A minibinder against a metatherian UPAR/Ly6 domain-containing protein

The surface that the binder covers on this UPAR/Ly6 domain-containing protein from Metatheria is made of strands and loops. The strands present arginine, glutamine, histidine and tyrosine side chains, while the loops add threonines, a valine and further aromatic rings. The binder is a helical miniprotein of 67 residues. All the complexes described here are computed models, and the outcomes are predictions drawn from them rather than measurements.

Target sequence: MDKLFLLNLFTFLCLAEGRFLTRQEADKNCNLCTVFHMGFCYTGMKSCAASAGDHCATKNIYVIQNTGEARYHYSKLTCKSNCVNEDMTSKRKRVEILCCREQHYCNMPFGSKIPAS

Starting binder sequence: LPPERRREIIITIEIHKILIIAVIEEGIRQLRRGGLSKRERREIIRQTRRAVRSLLRTIIRFLRELA

Structure prediction before any mutation:
């Protein structure tokens, strides 16, 4: 009884580790777009491959209004090595970098047109 | 039109104007690269033109909503 339980537990742990490692190590396909706005790539949507350890990246660019309010301008979608989430503001521009790897094509910001209401 | 909706449309139009500039600048940057074939240059121009046209149609639609 105890031997069978330990063997089943060990087998389960080995299978879980194998599945997890395979998922984490595989290449990810990412969106590649220089000017992306509200679900559309104005420069032609392409793809790139993020090798193991690399990420899909969304670079969101905002314009700082005279009121101090940041208004979304556009996004850049890439594959990125050594990707780290960042949020940096300079004079009239805010840049936000979002890294992801959990799914193929996970770098996709807002996709909608401006609401009618 | 509610005043808040009007203000948002005006801001949206301004953002789309800046988007057109970014698309044109990217097209120019691509054309300045060396080693392009005649077909590759034509495709960059076509893609840039299609994108600017699409953005202009969107601006015109918002301008008509203000009218």
């Amino acid at each position: 009884m105890d031997k069978l339980f330990l063997l089943n537990l060990f087998t389960f742990l080995c299978l879980a580790e194998g599945r997890f490692l395979t998922r984490q190590e595989a290449d990810k396909n990412c969106n590649l777009c220089t000017v992306f706005h509200m679900g559309f790539c104005y420069t032609g949507m392409k793809s790139c491959a993020a090798s193991a350890g690399d990420h899909c990246a969304t670079k969101n660019i905002y314009v700082i209004q005279n009121t101090g309010e940041a208004r979304y301008h556009y996004s850049k979608l890439t594959c990125k090595s050594n990707c780290v989430n960042e949020d940096m503001t300079s004079k009239r521009k805010r840049v936000e970098i979002l890294c992801c790897r959990e799914q193929h094509y996970c770098n996709m910001p807002f996709g909608s047109k401006i609401p009618a209401s | 039109l509610p005043p808040e909706r009007r203000r948002e449309i005006i801001i949206t139009i301004e953002i789309h104007k800046i988007l057109i500039i970014a698309v044109i600048e990217e097209g120019i940057r691509q054309l300045r690269r060396g080693g392009l074939s005649k077909r590759e240059r034509r495709e960059i121009i076509r893609q840039t033109r299609r994108a600017v046209r699409s953005l202009l149609r969107t601006i015109i639609r918002f301008l008509r909503e203000l009218a």

At the start, the binder's first helix supplies most of the interface. Its E8 forms a salt bridge with target R71, I11 rests against the same arginine, and R7 brings a like charge close by. Binder I15 and I18 meet target H73, L19 meets target H37 and Y74, V23 meets target V35, and E26 lies against target T34 and T43. From the second helix, Q47 touches target T43 and hydrogen bonds to its backbone, while A51 and L55 cover target Y42. Each trial tests one mutation against the parent sequence, meaning the best design up to that point.

In the first trial, E26K makes predicted binding weaker. The binder's glutamate lies against the loop threonines T34 and T43 of the target, whereas the lysine variant cannot be placed reliably. Reversing the charge and lengthening the side chain may spoil the fit beside these small polar residues. The parent sequence stays as it is.

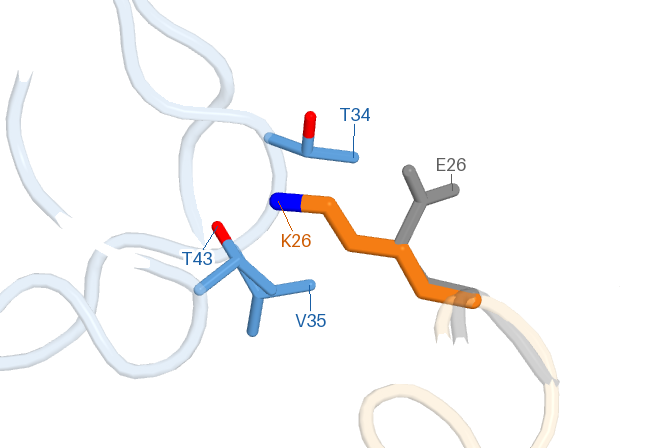
E26K, laid onto the earlier design's pose, is shown with the old side chain in gray, the new one in orange and target T34, V35 and T43 in blue. In every panel, a dashed line is a polar contact in that particular model; a bond that most other predictions lack is treated as absent in the text.

Modeling I18D against the target places it above the parent sequence. Both isoleucine and aspartate lean on target H73 from the first helix, so the contacts alone do not explain the gain. A small carboxylate is plausibly a better neighbor than a hydrocarbon for the polar histidine ring. I18D is carried forward.

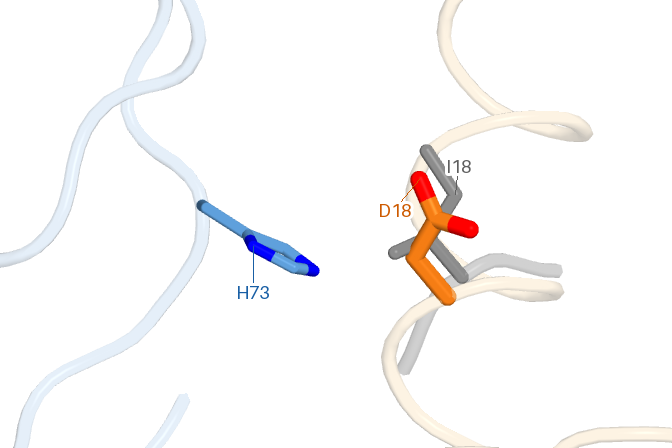
The binder's I18D mutation is shown beside target H73.

A51I may render the binder far less potent at binding than the parent sequence, according to the prediction. Alanine sets a single methyl group from the second helix against target Y42, and with isoleucine no dependable complex emerges. The likely reading is that the helix approaches the ring too closely to admit a larger, branched side chain. Alanine is retained.

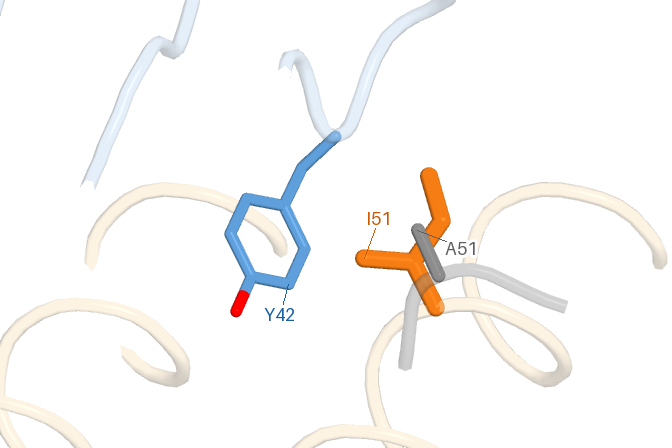
A51I is shown with target Y42.

Were the binder to take on L55M, the expected result would be a large loss of binding. Leucine, one helical turn beyond binder A51, also rests on target Y42, but the methionine variant has no well-defined placement. Since both side chains are hydrophobic, the branched shape of leucine may be what matters. The mutation is dropped.

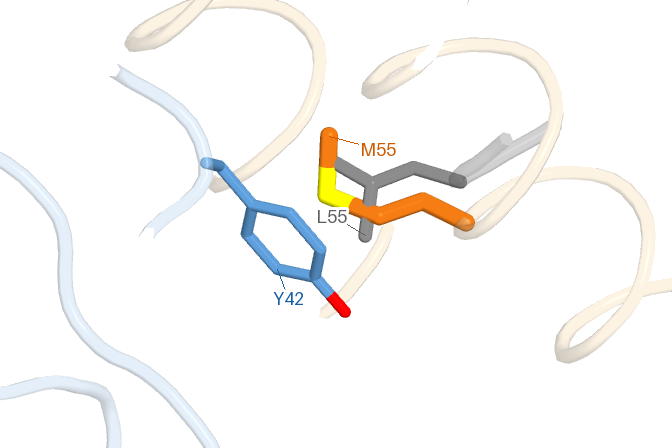
L55M is shown next to target Y42.

E26Q is flagged in the prediction as probably much looser than the parent sequence. Glutamine nearly matches the outline of the glutamate that meets target T34 and T43, yet the modeled arrangement becomes uncertain. Together with E26K, this suggests that the negative charge matters, although the contacts reveal no charged partner for it. Glutamate stays.

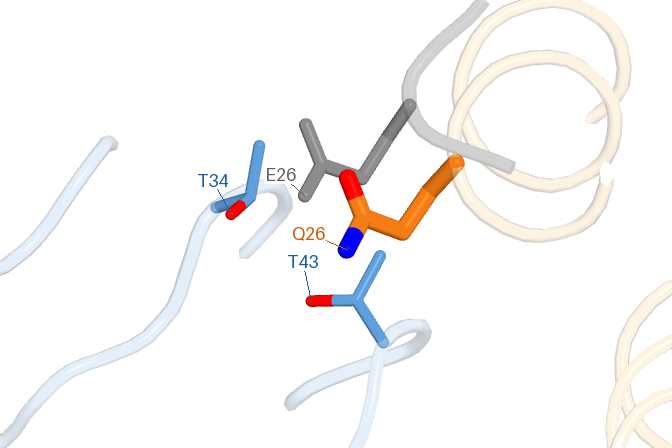
E26Q appears with target T34 and T43.

H16F makes computed binding much weaker. This histidine on the binder's first helix only grazes target H37, and the phenylalanine variant yields no trustworthy pose. So light a contact does not account for so large a loss, though a bigger ring without hydrogen bonding groups may be hard to accommodate here. The parent sequence keeps its histidine.

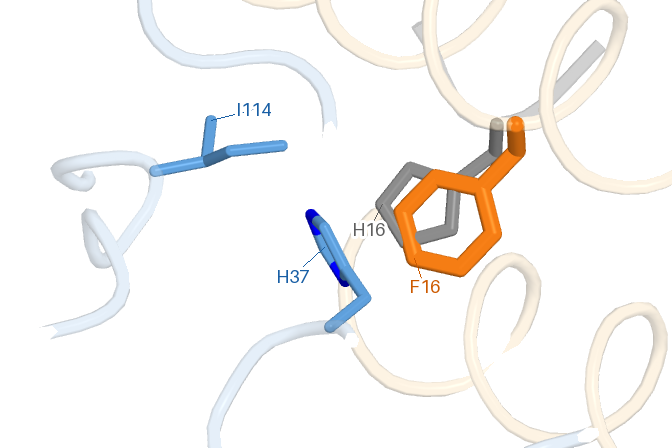
H16F is shown with target H37 and I114.

Evaluation of L19A against the target places its predicted binding far below that of the parent sequence. In the parent, this leucine reaches from the first helix to target H37, H73 and Y74, linking a loop to a strand. With alanine, the binder's position is unresolved. A methyl group is presumably too short to fill the space among these rings, and the mutation is set aside.

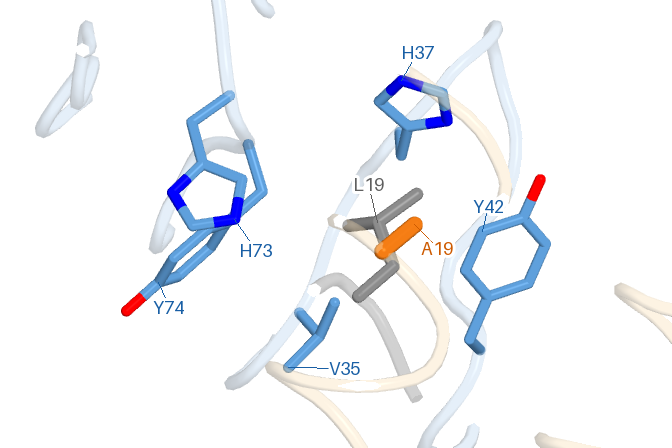
L19A is shown among target V35, H37, Y42, H73 and Y74.

L55R may leave the binder much less able to hold the target than the parent sequence, as modeled. Leucine offers target Y42 a compact nonpolar surface, while the arginine variant gives no reliable contacts to inspect. Arginine can stack on tyrosine in other settings, but here, like methionine, it seems a poor substitute for leucine's shape, and it adds a charge. Leucine remains.

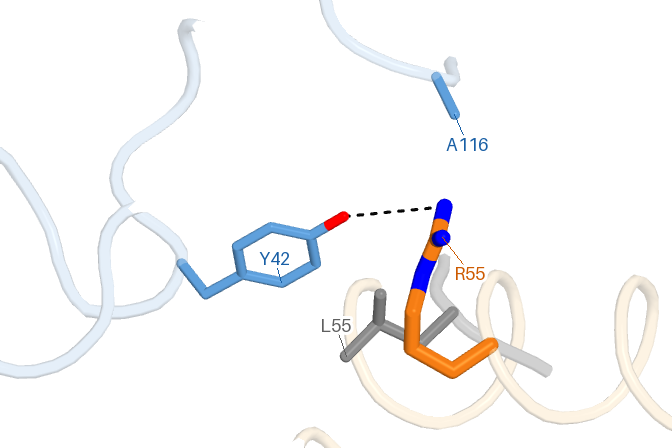
L55R appears with target Y42 and A116.

Were the binder to adopt L19N, a large loss of binding would be expected. Asparagine branches much as leucine does, but it brings a polar amide to the position facing target H37, H73 and Y74, and the complex is no longer predicted with confidence. Restoring some of the bulk that alanine lacks is apparently insufficient without hydrophobic character. L19N is not kept.

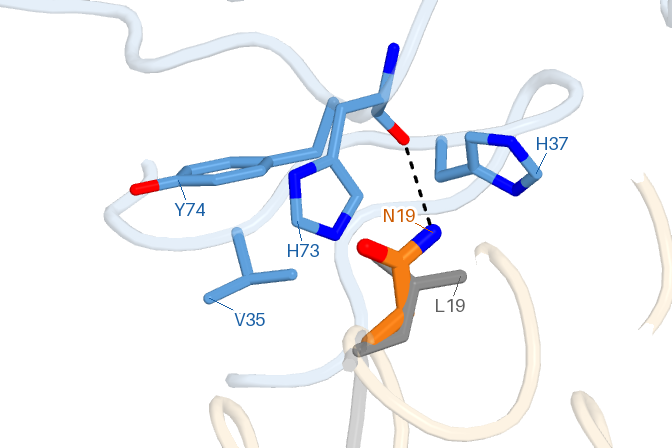
L19N is shown with target V35, H37, H73 and Y74.

The prediction flags T12Q as probably tighter than the parent sequence. Threonine at this first-helix position has no consistent contact with the target, while the longer glutamine just brushes target R71. That touch is a thin explanation by itself, and glutamine's greater preference for a helical backbone may also contribute. T12Q joins I18D in the parent sequence.

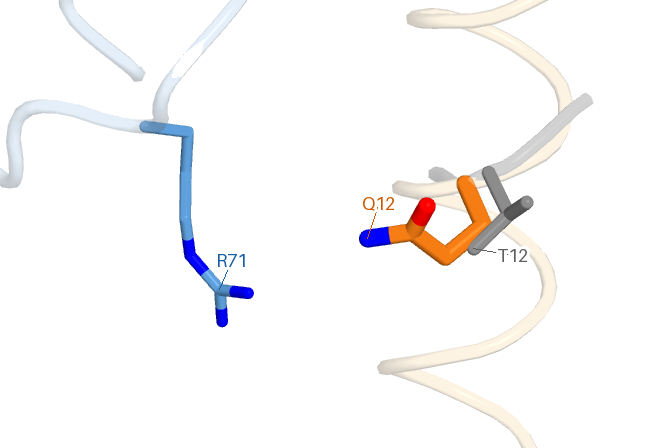
T12Q is shown beside target R71.

Tried on this updated parent, L55M again makes predicted binding much weaker. As before, leucine lies against target Y42 and the methionine variant cannot be positioned with any certainty. The glutamine added on the other helix evidently does not relax the preference at binder position 55, and leucine is retained.

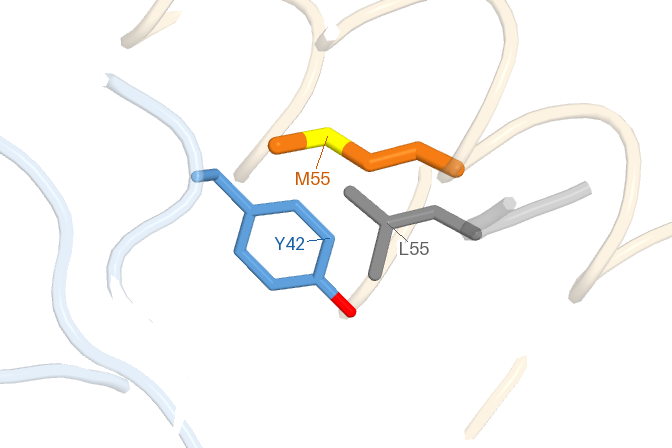
The repeated L55M mutation is shown with target Y42.

Modeling I11L against the target puts it far below the parent sequence. Isoleucine and leucine both rest against target R71 from the first helix, so the contacts leave the loss unexplained. The two are isomers that differ in where they branch, and branching close to the backbone may give a better fit along the arginine. Isoleucine stays.

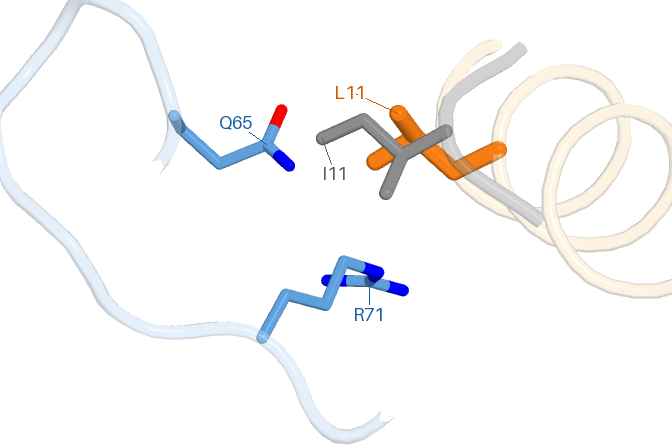
I11L appears with target Q65 and R71.

A22L may render the binder more potent at binding than the parent sequence, by the computed comparison. Alanine on the first helix already touches target Y74, and leucine keeps that partner with a larger nonpolar side chain that probably covers more of the ring. Binder Q47 ceases to pack against target T43, although its hydrogen bond to the backbone there survives. A22L is carried forward with T12Q and I18D.

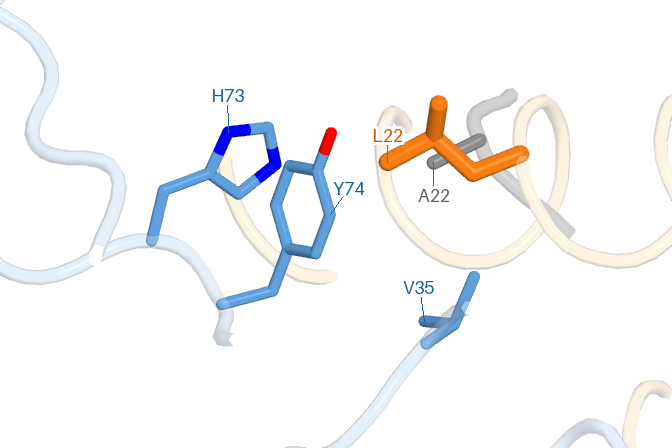
A22L is shown with target V35, H73 and Y74.

Were L19F introduced, the predicted result would be a steep fall in binding. Phenylalanine retains leucine's contacts with target H37, H73 and Y74 and also reaches V35 and Y42. Nearby, binder D18 gains a hydrogen bond to target H73 and binder L22 meets target V35. However, binder V23 parts from target V35, and binder A51 from target Y42. The bulky ring may wedge the helices away from their former seat, which illustrates how added contacts can accompany a poorer fit. Leucine is kept.

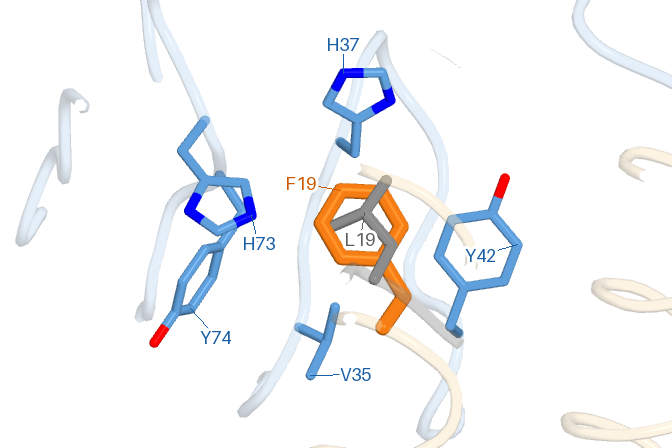
L19F is shown among target V35, H37, Y42, H73 and Y74.

I11R is flagged by the modeling as probably looser than the parent sequence. Isoleucine now touches both Q65 and R71 of the target, whereas arginine keeps only R71 and sets a positive charge beside it. Binder I15 and L19 also lose touch with target H73. Repulsion, added to the loss of isoleucine's shape, may shift this stretch of helix. The mutation is not adopted.

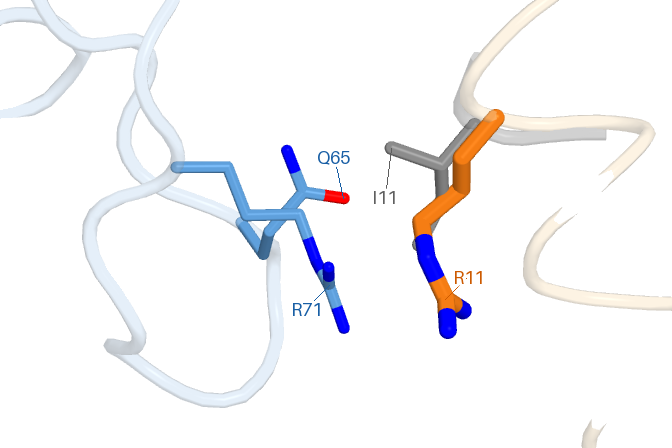
I11R is shown beside target Q65 and R71.

E65Q makes no appreciable difference to predicted binding. Neither glutamate nor glutamine maintains a contact with the target from this position near the end of the second helix, so its charge appears to matter little. The parent sequence is unchanged.

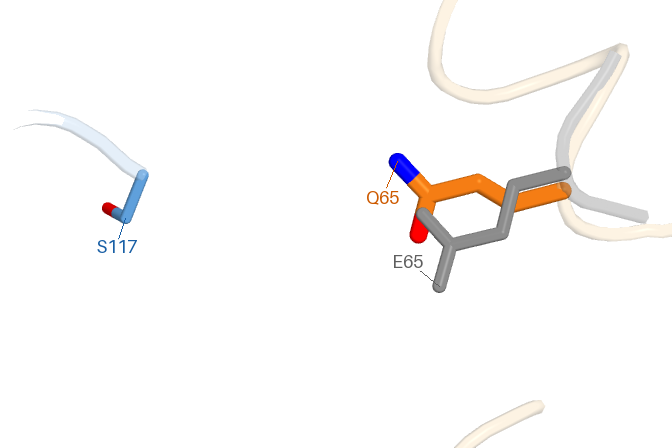
E65Q appears with target S117.

Assessment of R5E against the target places its computed binding about level with that of the parent sequence. Neither side chain engages the target consistently from this site early in the first helix, which probably explains why charge reversal is tolerated. Binder Q47 regains its packing against target T43 without evident benefit. Arginine is retained.

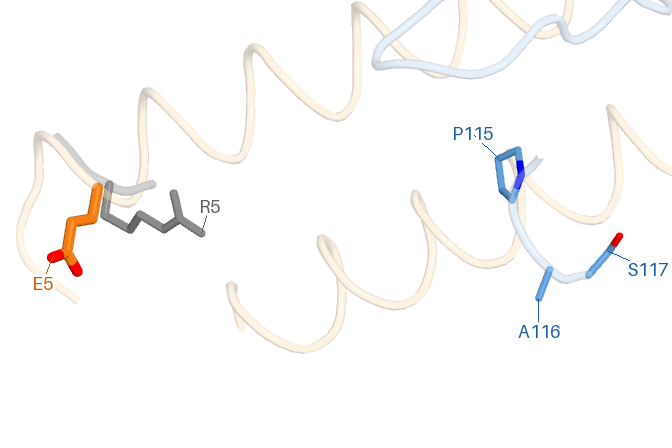
R5E is shown with target P115, A116 and S117.

Were the binder to carry L19T, binding would be expected to drop sharply. Threonine forms a hydrogen bond to target H73 but gives up leucine's packing against target H37, H73 and Y74, while binder Q47 again settles against target T43. The polar bond seemingly cannot repay the loss of a well-fitted hydrophobic side chain. The mutation is discarded.

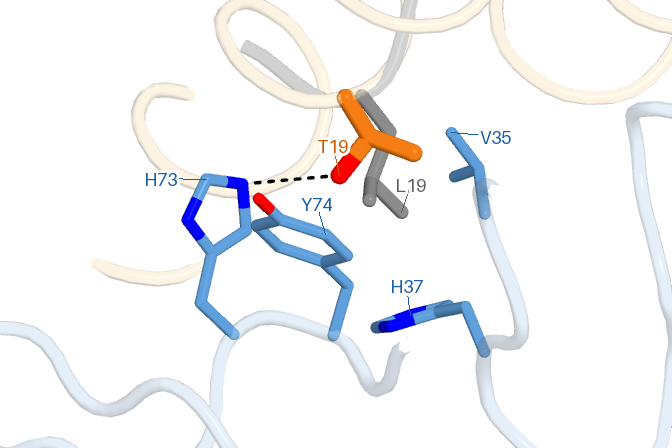
L19T is shown with target V35, H37, H73 and Y74.

The best design of the series carries T12Q, I18D and A22L. It is predicted to bind far better than the starting sequence, and its interface is modeled with confidence.

Final binder sequence: LPPERRREIIIQIEIHKDLIILVIEEGIRQLRRGGLSKRERREIIRQTRRAVRSLLRTIIRFLRELA

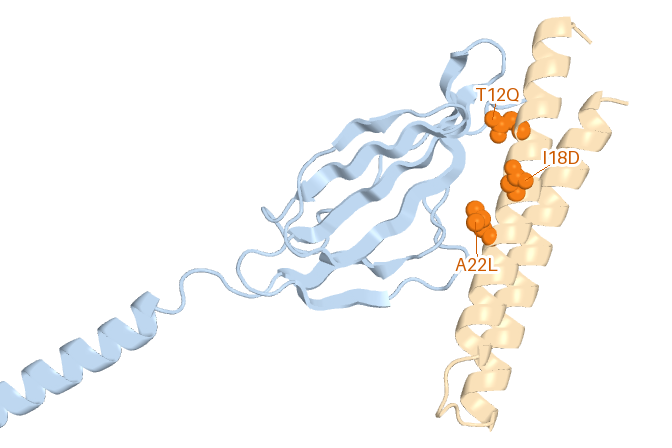
The whole final complex is shown with the target in pale blue, the binder in pale orange and the side chains changed by T12Q, I18D and A22L as orange spheres.

The predictions favor a binder that lays closely fitted hydrophobic side chains against the target's rings. At the center, binder position 19 calls for leucine against target H37, H73 and Y74, since the smaller, polar and aromatic replacements tried all fare much worse. Leucine is preferred to alanine at position 22, against target Y74. Target Y42 is best served by a small alanine at binder position 51 and leucine at 55. Binder I15 on target H73, V23 on target V35 and Y42, and the hydrogen bond from Q47 to the backbone of target T43 complete this region, though none is tested by mutation.

Around that center, the models favor isoleucine at binder position 11 against target Q65 and R71, alongside the untested salt bridge from binder E8. They also prefer glutamine at binder position 12, histidine at 16, aspartate at 18, and glutamate at 26 beside target T34 and T43. Positions 5 and 65 tolerate the charge changes tried. The predictions argue against added bulk at 16, 19 or 51, positive charge at 11 or 55, and loss of the negative charge at 26. Even exchanges that look conservative, such as leucine at 11 or methionine at 55, carry a large predicted cost on this surface.